The target is AFR556Wp, a protein from Eremothecium, and the sequence shown may be one domain of it: MLRNCLSRGVFVRRFGTPAPKVYQLEEIRRLVRQPAADKVLVDVREPAELRECKLPNAINLPLKTYPAALSLSEEEFKKVFGIDKPSPEKELIFFCQAGVRAEAAQDLANSYGYEKTAVWPGSMKEWLAHGGGENV

The starting design is a minibinder of 90 residues: DDDVEFTPEEQKKLAKKFRKDIPKLEKFAKKELAKFRAAPKGSKERRRIEARIVQALIDYYLDVMPLSKDLEVKRRMRRLAIRFFRLLRQ

Structure prediction before any mutation:
Amino acid sequence: MLRNCLSRGVFVRRFGTPAPKVYQLEEIRRLVRQPAADKVLVDVREPAELRECKLPNAINLPLKTYPAALSLSEEEFKKVFGIDKPSPEKELIFFCQAGVRAEAAQDLANSYGYEKTAVWPGSMKEWLAHGGGENV
Amino acid sequence: DDDVEFTPEEQKKLAKKFRKDIPKLEKFAKKELAKFRAAPKGSKERRRIEARIVQALIDYYLDVMPLSKDLEVKRRMRRLAIRFFRLLRQ
Repeated sequence: MLRNCLSRGVFVRRFGTPAPKVYQLEEIRRLVRQPAADKVLVDVREPAELRECKLPNAINLPLKTYPAALSLSEEEFKKVFGIDKPSPEKELIFFCQAGVRAEAAQDLANSYGYEKTAVWPGSMKEWLAHGGGENV
Repeated sequence: DDDVEFTPEEQKKLAKKFRKDIPKLEKFAKKELAKFRAAPKGSKERRRIEARIVQALIDYYLDVMPLSKDLEVKRRMRRLAIRFFRLLRQ
């Protein structure tokens, strides 16, 4: 029995033991080349960081500026970000510059009901170190 | 989440600062949570209080995780954040 009824009022579960799903660079490259309808790449860097480089087809949910973005209603989210709020059915794959923000963003998304979450720990640092996706 | 290089002495100083600050952040979050729970559900006030708690937790999380090499400090910070993220969902 994975669920513990004793933890309903206060979250003191050992549930944080299993590591979240991790994406490797090659998997990210495949998703950039061929977007999957059930997966969303989420860049949690601040907008100024995307000006120099960004992944195609990633949405930007800036963690520092807007940490509670996924708590917004669908209408509010669209007003703020100009795109539809991701469905909880989709897998959200978080990344940033070096992976630290992505881990926090995943934890926060889980609290808002997004259970299909993953991180790309290498993030933009890894992307740029390995040639990136420079379009000419 | 830039890489920052601190000397071992600076790391000890950072760890001491973070160990002192995390309980203060927890105390702040507990006080604000009580105000959150007292505010009418669906109100702008309740949403404003939630945003304040989440912002404070994320701001400090982003200070601790990239700067400290002290694993216990990092674990405590993450546990605190997750705890309150979930409490706000009730």

The site on the target is mostly helical. It combines hydrophobic residues (Leu63, Pro67, Val100, Ala104, Leu108 and Tyr112) with charged ones (Lys64, Arg101, Glu103 and Asp107), and the binder meets it with its second and third helices. All structures and binding outcomes here come from computation, and none from experiment. Each round is compared with the parent sequence, the best design up to that point.

The first round makes L62F in helix 2, where the binder's Leu62 rests against target Leu63, Lys64 and Arg101. Put simply, the mutation is predicted to make the binder stick far less tightly. No reliable bound arrangement emerges, perhaps because a rigid aromatic ring cannot fit where the leucine sat.

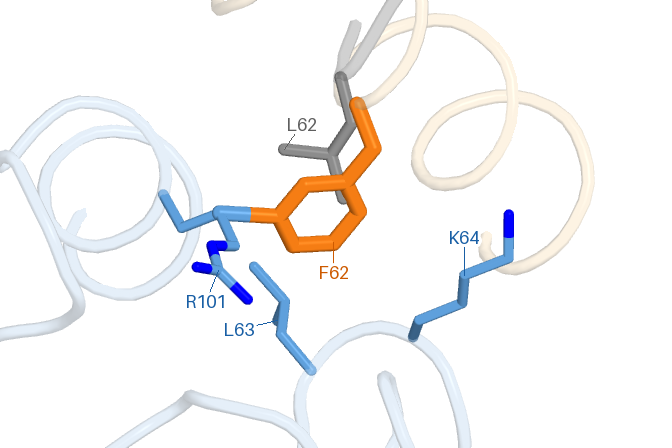
L62F beside target Leu63, Lys64 and Arg101, with the old side chain in gray, the new one in orange and target residues in blue. Dashes in these pictures mark polar contacts in a single prediction; a bond that most other predictions lack is treated as absent in the text.

R89V changes a helix 3 arginine that lies against target Ser111 and Tyr112 and hydrogen bonds to the Ser111 backbone. It is expected to lower affinity. Valine still touches Tyr112 but loses Ser111, probably because it is short and has no side-chain hydrogen bond donor.

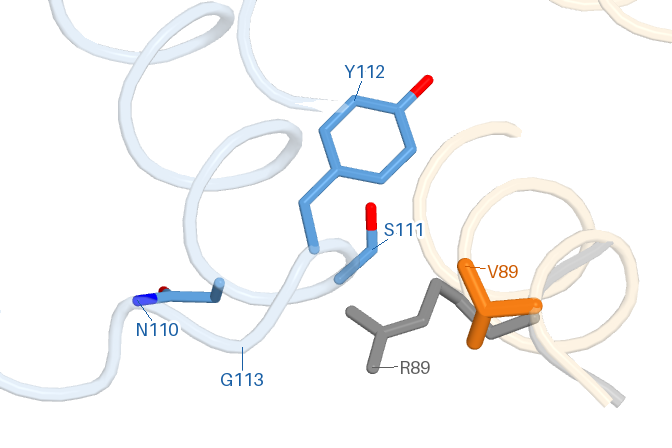
R89V with target Asn110, Ser111, Tyr112 and Gly113.

The next round pairs D59L with Q90I. The binder's Asp59, in helix 2, only grazes target Lys64, and its terminal Gln90 has no lasting contact. If the binder takes on both, its engagement will likely be severely impaired. The complex cannot be modelled with confidence. Both mutations make a polar position hydrophobic, but their effects cannot be separated.

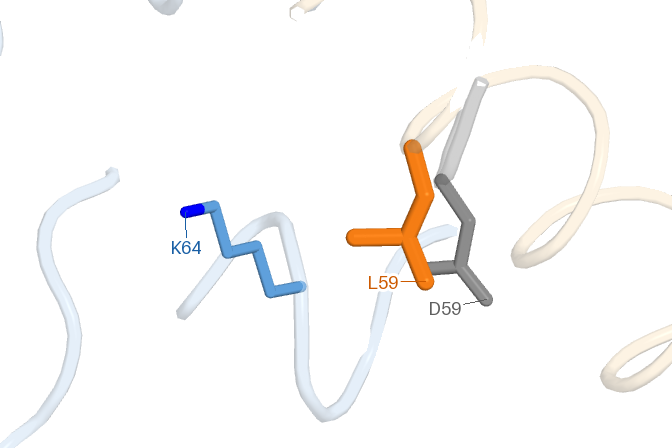
D59L near target Lys64.

L62I returns to the binder leucine that lies among target Leu63, Lys64 and Arg101. The model indicates a stronger interface, and this variant becomes the parent sequence. Isoleucine keeps the same neighbors, while salt bridges appear from binder Asp63 to target Lys64 and from binder Arg78 to target Glu103. The two side chains have equal volume, so branching closer to the backbone may simply seat the helix better.

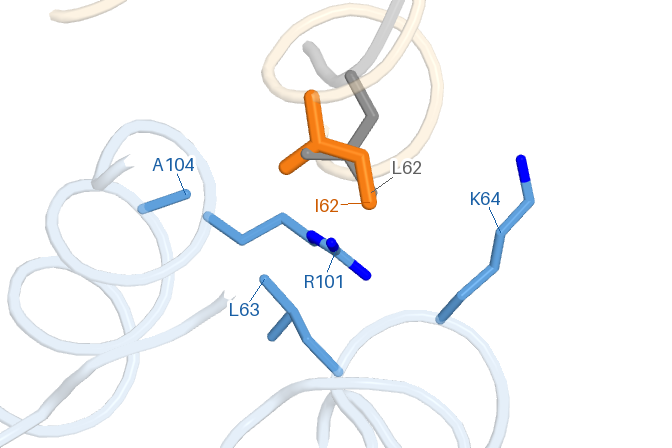
L62I with target Leu63, Lys64, Arg101 and Ala104.

D63F replaces the helix 2 aspartate that now pairs with target Lys64. In short, it is predicted to loosen binding. Phenylalanine finds no steady partner, binder Ile62 loses target Leu63, and binder Arg78 loses target Glu103. Trading an acid for an unengaged ring beside a lysine seems to disturb the fit more widely.

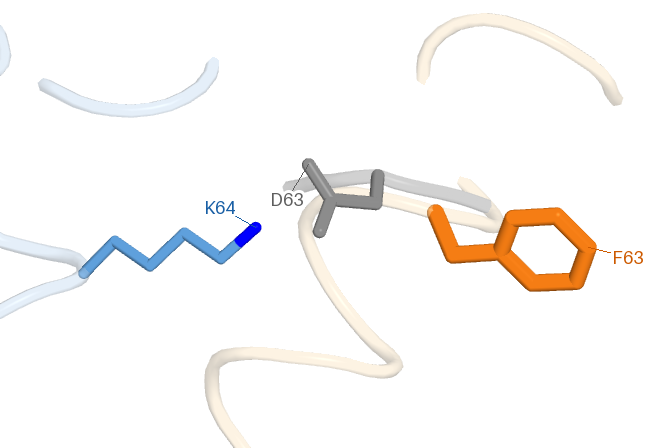
D63F near target Lys64.

D59G removes the side chain of binder Asp59, which just brushes target Lys64. It is expected to lower affinity sharply. Glycine makes no steady contact, binder Ile62 leaves target Leu63, and the salt bridges to target Lys64 and Glu103 disappear. So faint an original contact hardly explains the loss; more plausibly, the flexibility of glycine unsettles helix 2.

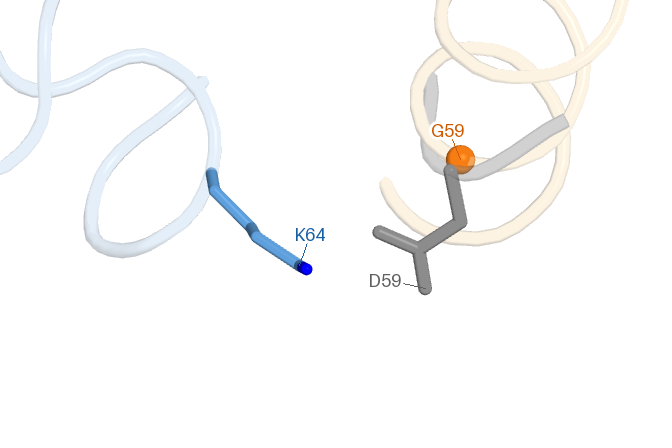
D59G near target Lys64.

I58L alters a helix 2 residue nestled against target Leu63, Pro67 and Leu108. With this mutation, engagement will likely be impaired. Leucine retains Pro67 and Leu108 but misses Leu63, and binder Gln55 loses its hydrogen bond to the backbone of target Lys64. This hydrophobic patch apparently reads shape as well as size.

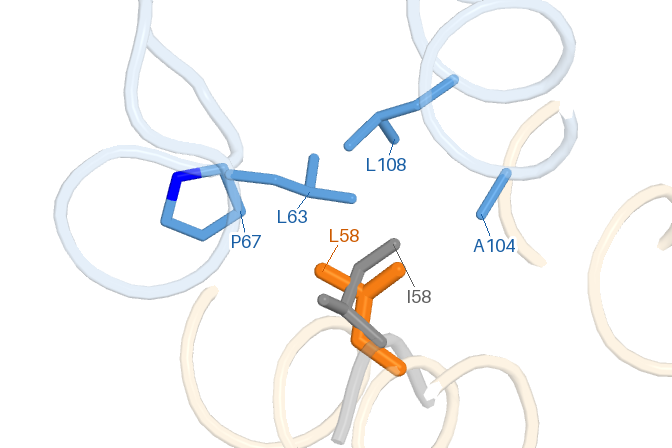
I58L with target Leu63, Pro67, Ala104 and Leu108.

I62W puts tryptophan where binder Ile62 meets target Leu63, Lys64 and Arg101. The model points to a much weaker interface. As with phenylalanine, it finds no dependable way to place the binder, which suggests that this space is too small for an aromatic ring.

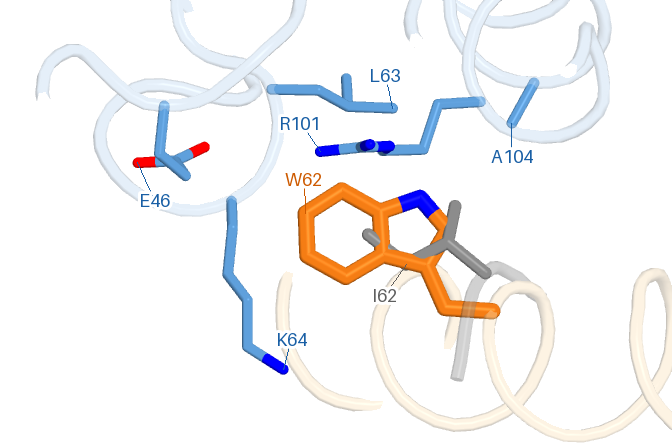
I62W, with the variant laid onto the earlier design's pose, beside target Glu46, Leu63, Lys64, Arg101 and Ala104.

I82L changes the helix 3 isoleucine that leans on target Asp107. Put simply, the predicted grip is looser. Leucine still touches Asp107 and binder Phe85 gains target Ser111, but binder Arg78 gives up its salt bridge to target Glu103. The different branching may nudge helix 3 into a less favorable position.

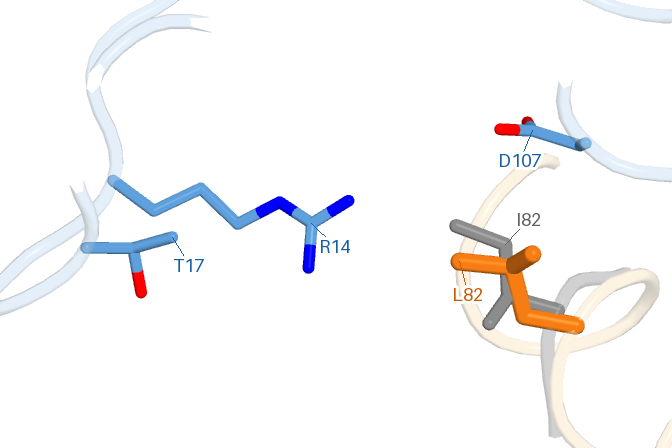
I82L with target Arg14, Thr17 and Asp107.

I82R offers a positive charge at the same binder position, where isoleucine lies against target Asp107. It is expected to lower affinity greatly. Arginine keeps the contact and even forms a salt bridge with Asp107, so the contacts do not explain the result. Together with I82L, it suggests that the compact shape of isoleucine matters more here than a complementary charge.

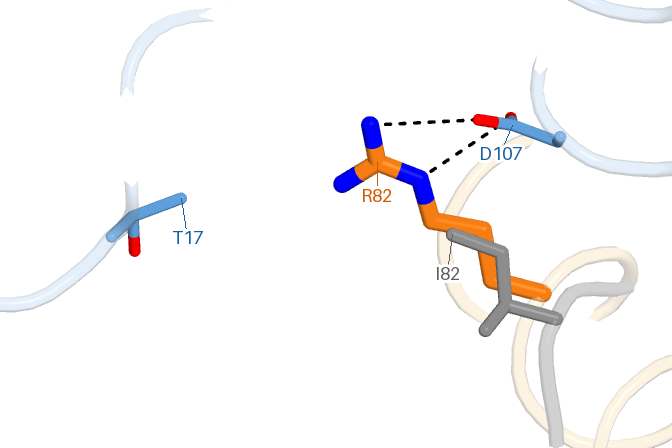
I82R with target Thr17 and Asp107.

V54I adds a methylene group to the helix 2 valine that touches target Pro67 and Leu108. If the binder takes on this mutation, its engagement will likely be preserved. Isoleucine meets the same residues, so there seems to be room for the extra carbon but little reward. The parent sequence keeps valine.

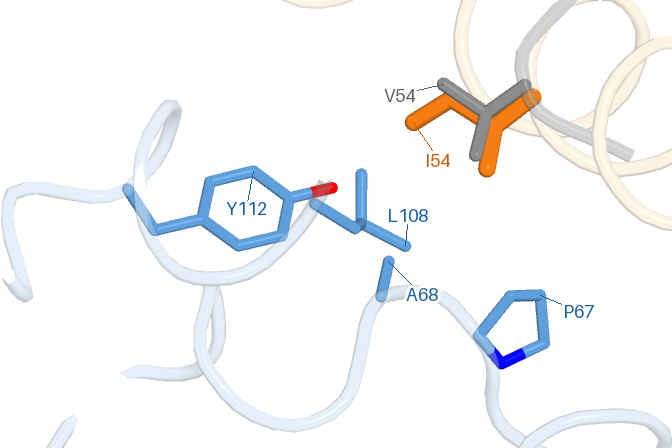
V54I with target Pro67, Ala68, Leu108 and Tyr112.

R78K swaps one base for another in helix 3, where binder Arg78 forms salt bridges with target Glu103 and Asp107. In the model, the interface weakens. Lysine bridges to neither and only skims Asp107. Charge alone appears insufficient: the longer reach and broad guanidinium group of arginine are better suited to spanning neighboring carboxylates.

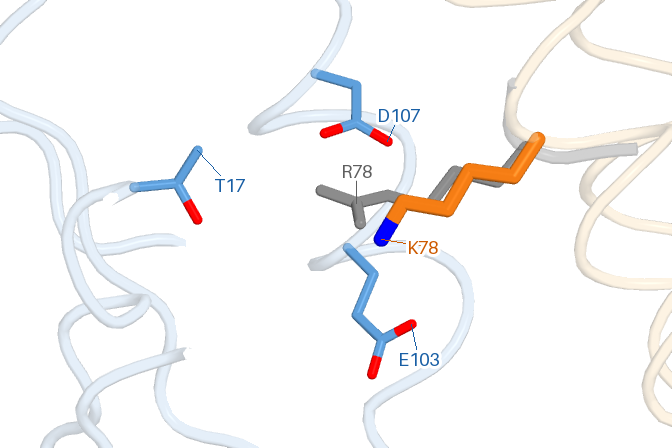
R78K with target Thr17, Glu103 and Asp107.

R86H replaces a helix 3 arginine that makes only glancing contact with target Phe15 and Gly16. In plain terms, the binder is predicted to stick more tightly, and the mutation joins L62I in the parent sequence. Histidine settles against target Ser111. A compact polar ring with a definite resting place probably serves better than a long, mobile chain without one.

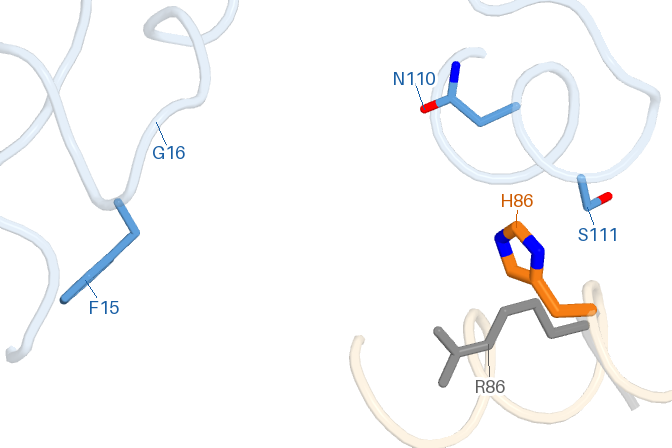
R86H with target Phe15, Gly16, Asn110 and Ser111.

D3E lengthens an acidic residue in the binder's N-terminal loop, which has no persistent contact with the target. It is expected to leave affinity about the same. Glutamate is equally unengaged, so the mutation has little to act on and is not kept.

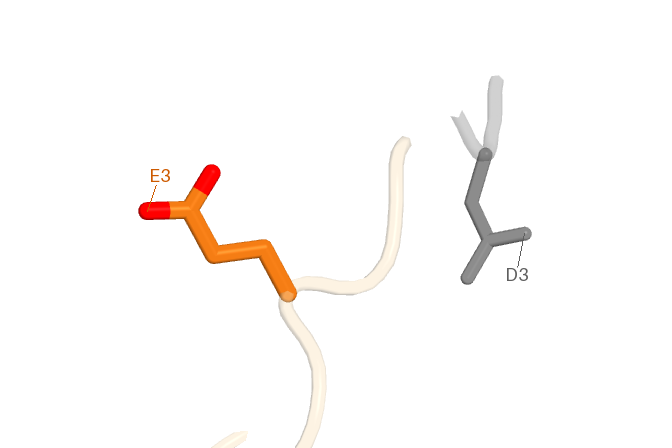
D3E, with the old binder laid onto the new pose and no target residue close enough to be drawn.

D59N neutralizes binder Asp59, which in the current parent sequence forms a salt bridge with target Lys64. With this mutation, engagement will likely be preserved, and the parent sequence stays as it is. Asparagine merely brushes Lys64, so the bridge seems dispensable. The contrast with glycine fits the idea that position 59 needs a side chain to support the helix more than it needs a charge.

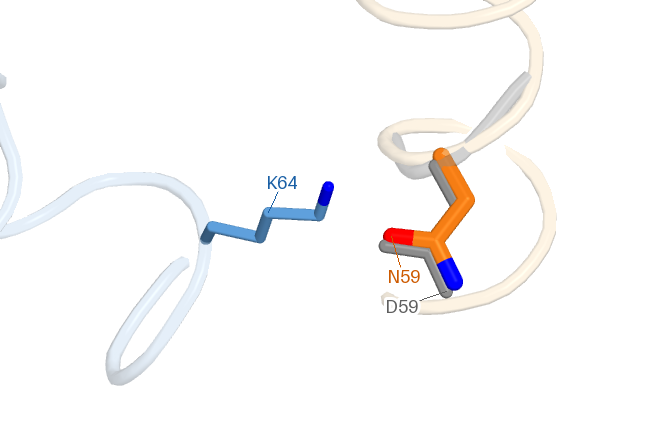
D59N near target Lys64.

Q55E and R89K are tested together. The binder's Gln55, in helix 2, hydrogen bonds to the backbone of target Lys64, while its Arg89 lies along target Ser111 and Tyr112. The model indicates a greatly weakened interface and yields no trustworthy complex. Glutamate lacks the amide donor of glutamine, and lysine lacks the flat end of arginine; either loss, or both, could be responsible.

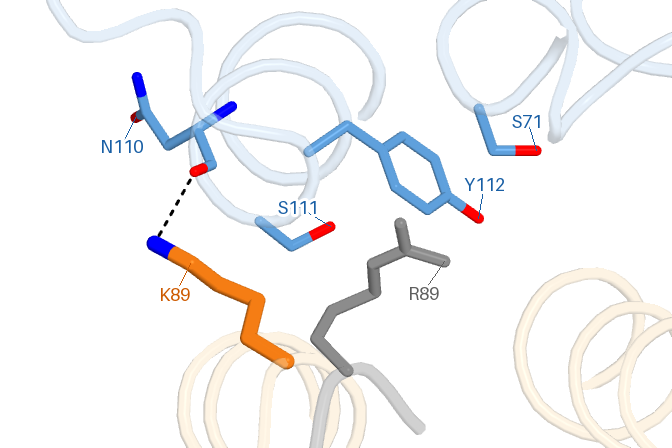
R89K with target Ser71, Asn110, Ser111 and Tyr112.

Y61F removes the hydroxyl from a helix 2 tyrosine that covers target Ala104 and hydrogen bonds to target Asp107. Put simply, predicted binding is far weaker. The binder shifts on the target, and phenylalanine touches Val100 and Ala104 with no bond to Asp107. The hydroxyl probably fixes the register of the helix, which hydrophobic contact alone does poorly.

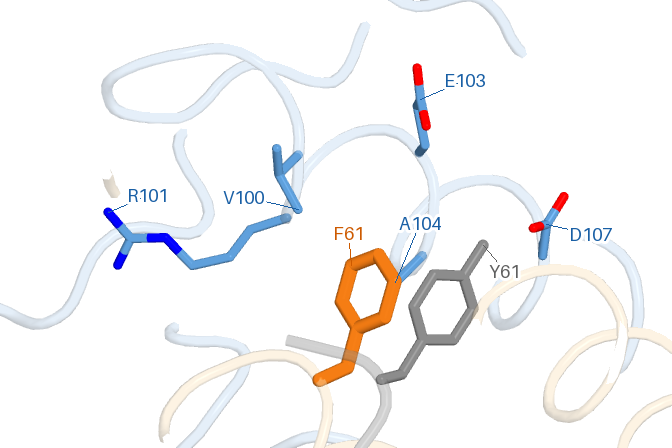
Y61F with target Val100, Arg101, Glu103, Ala104 and Asp107.

Another round combines D59N with P66N, both in helix 2. Binder Asp59 pairs with target Lys64, and binder Pro66 sits against target Val100. The pair is expected to raise affinity, and both mutations are carried forward. Asn59 has no steady contact, Asn66 stays on Val100, and binder Met65 now reaches Val100 too. Meanwhile, binder Ile62 loses target Leu63 and binder Asp63 loses its salt bridge to Lys64. Since D59N alone made little difference, the gain probably depends on P66N, by itself or in combination. Replacing proline restores a backbone NH and may let the helix settle against Val100.

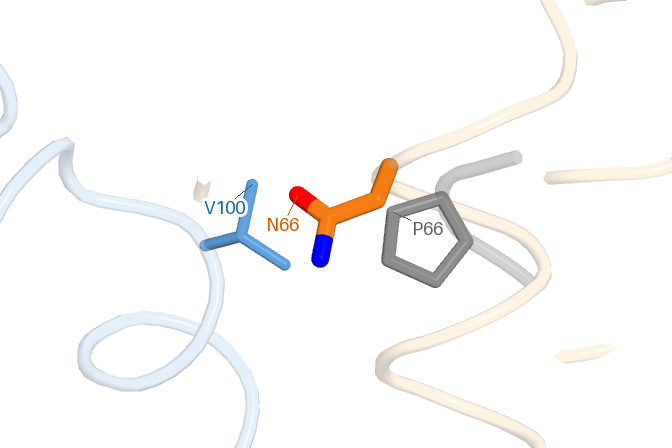
P66N beside target Val100.

The best design overall carries D59N, L62I, P66N and R86H. Its interface is modelled with confidence, and it is predicted to bind far better than the starting design, although binder Asp1 lies near the like charge of target Glu49.

Its sequence is: DDDVEFTPEEQKKLAKKFRKDIPKLEKFAKKELAKFRAAPKGSKERRRIEARIVQALINYYIDVMNLSKDLEVKRRMRRLAIRFFHLLRQ

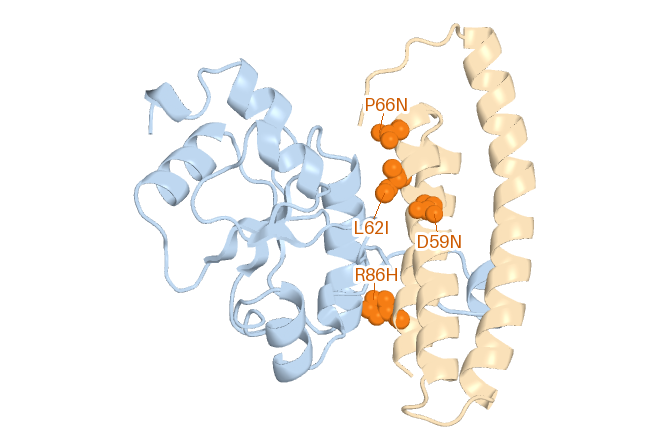
The whole final complex, with the target in pale blue, the binder in pale orange and the side chains that differ from the start as orange spheres.

For this target, the predictions favor branched aliphatic side chains along helix 2 of the binder: valine or isoleucine at 54 and isoleucine at 58 for the patch around target Leu108, and isoleucine at 62 against target Lys64 and Arg101. Tyr61 should keep its hydroxyl for target Asp107. Gln55, which bonds to the target backbone, is prudent to retain, though it was never changed alone. Met65 and Asn66 cover target Val100, with Asn66 favored in the company of Asn59.

On helix 3, the predictions favor arginine at 78 facing the target's acidic residues, isoleucine at 82 against Asp107, histidine at 86 against Ser111, and arginine at 89 along Ser111 and Tyr112, with the untested Phe85 resting on Leu108. They disfavor aromatic rings at binder positions 62 and 63, glycine at 59, leucine at 58 or 82, arginine at 82, lysine at 78 and valine at 89. Salt bridges are an uneven guide: those to target Lys64 appear expendable, and a new one to Asp107 brings no predicted benefit, whereas side-chain shape and a well-placed hydrogen bond seem to count for a great deal.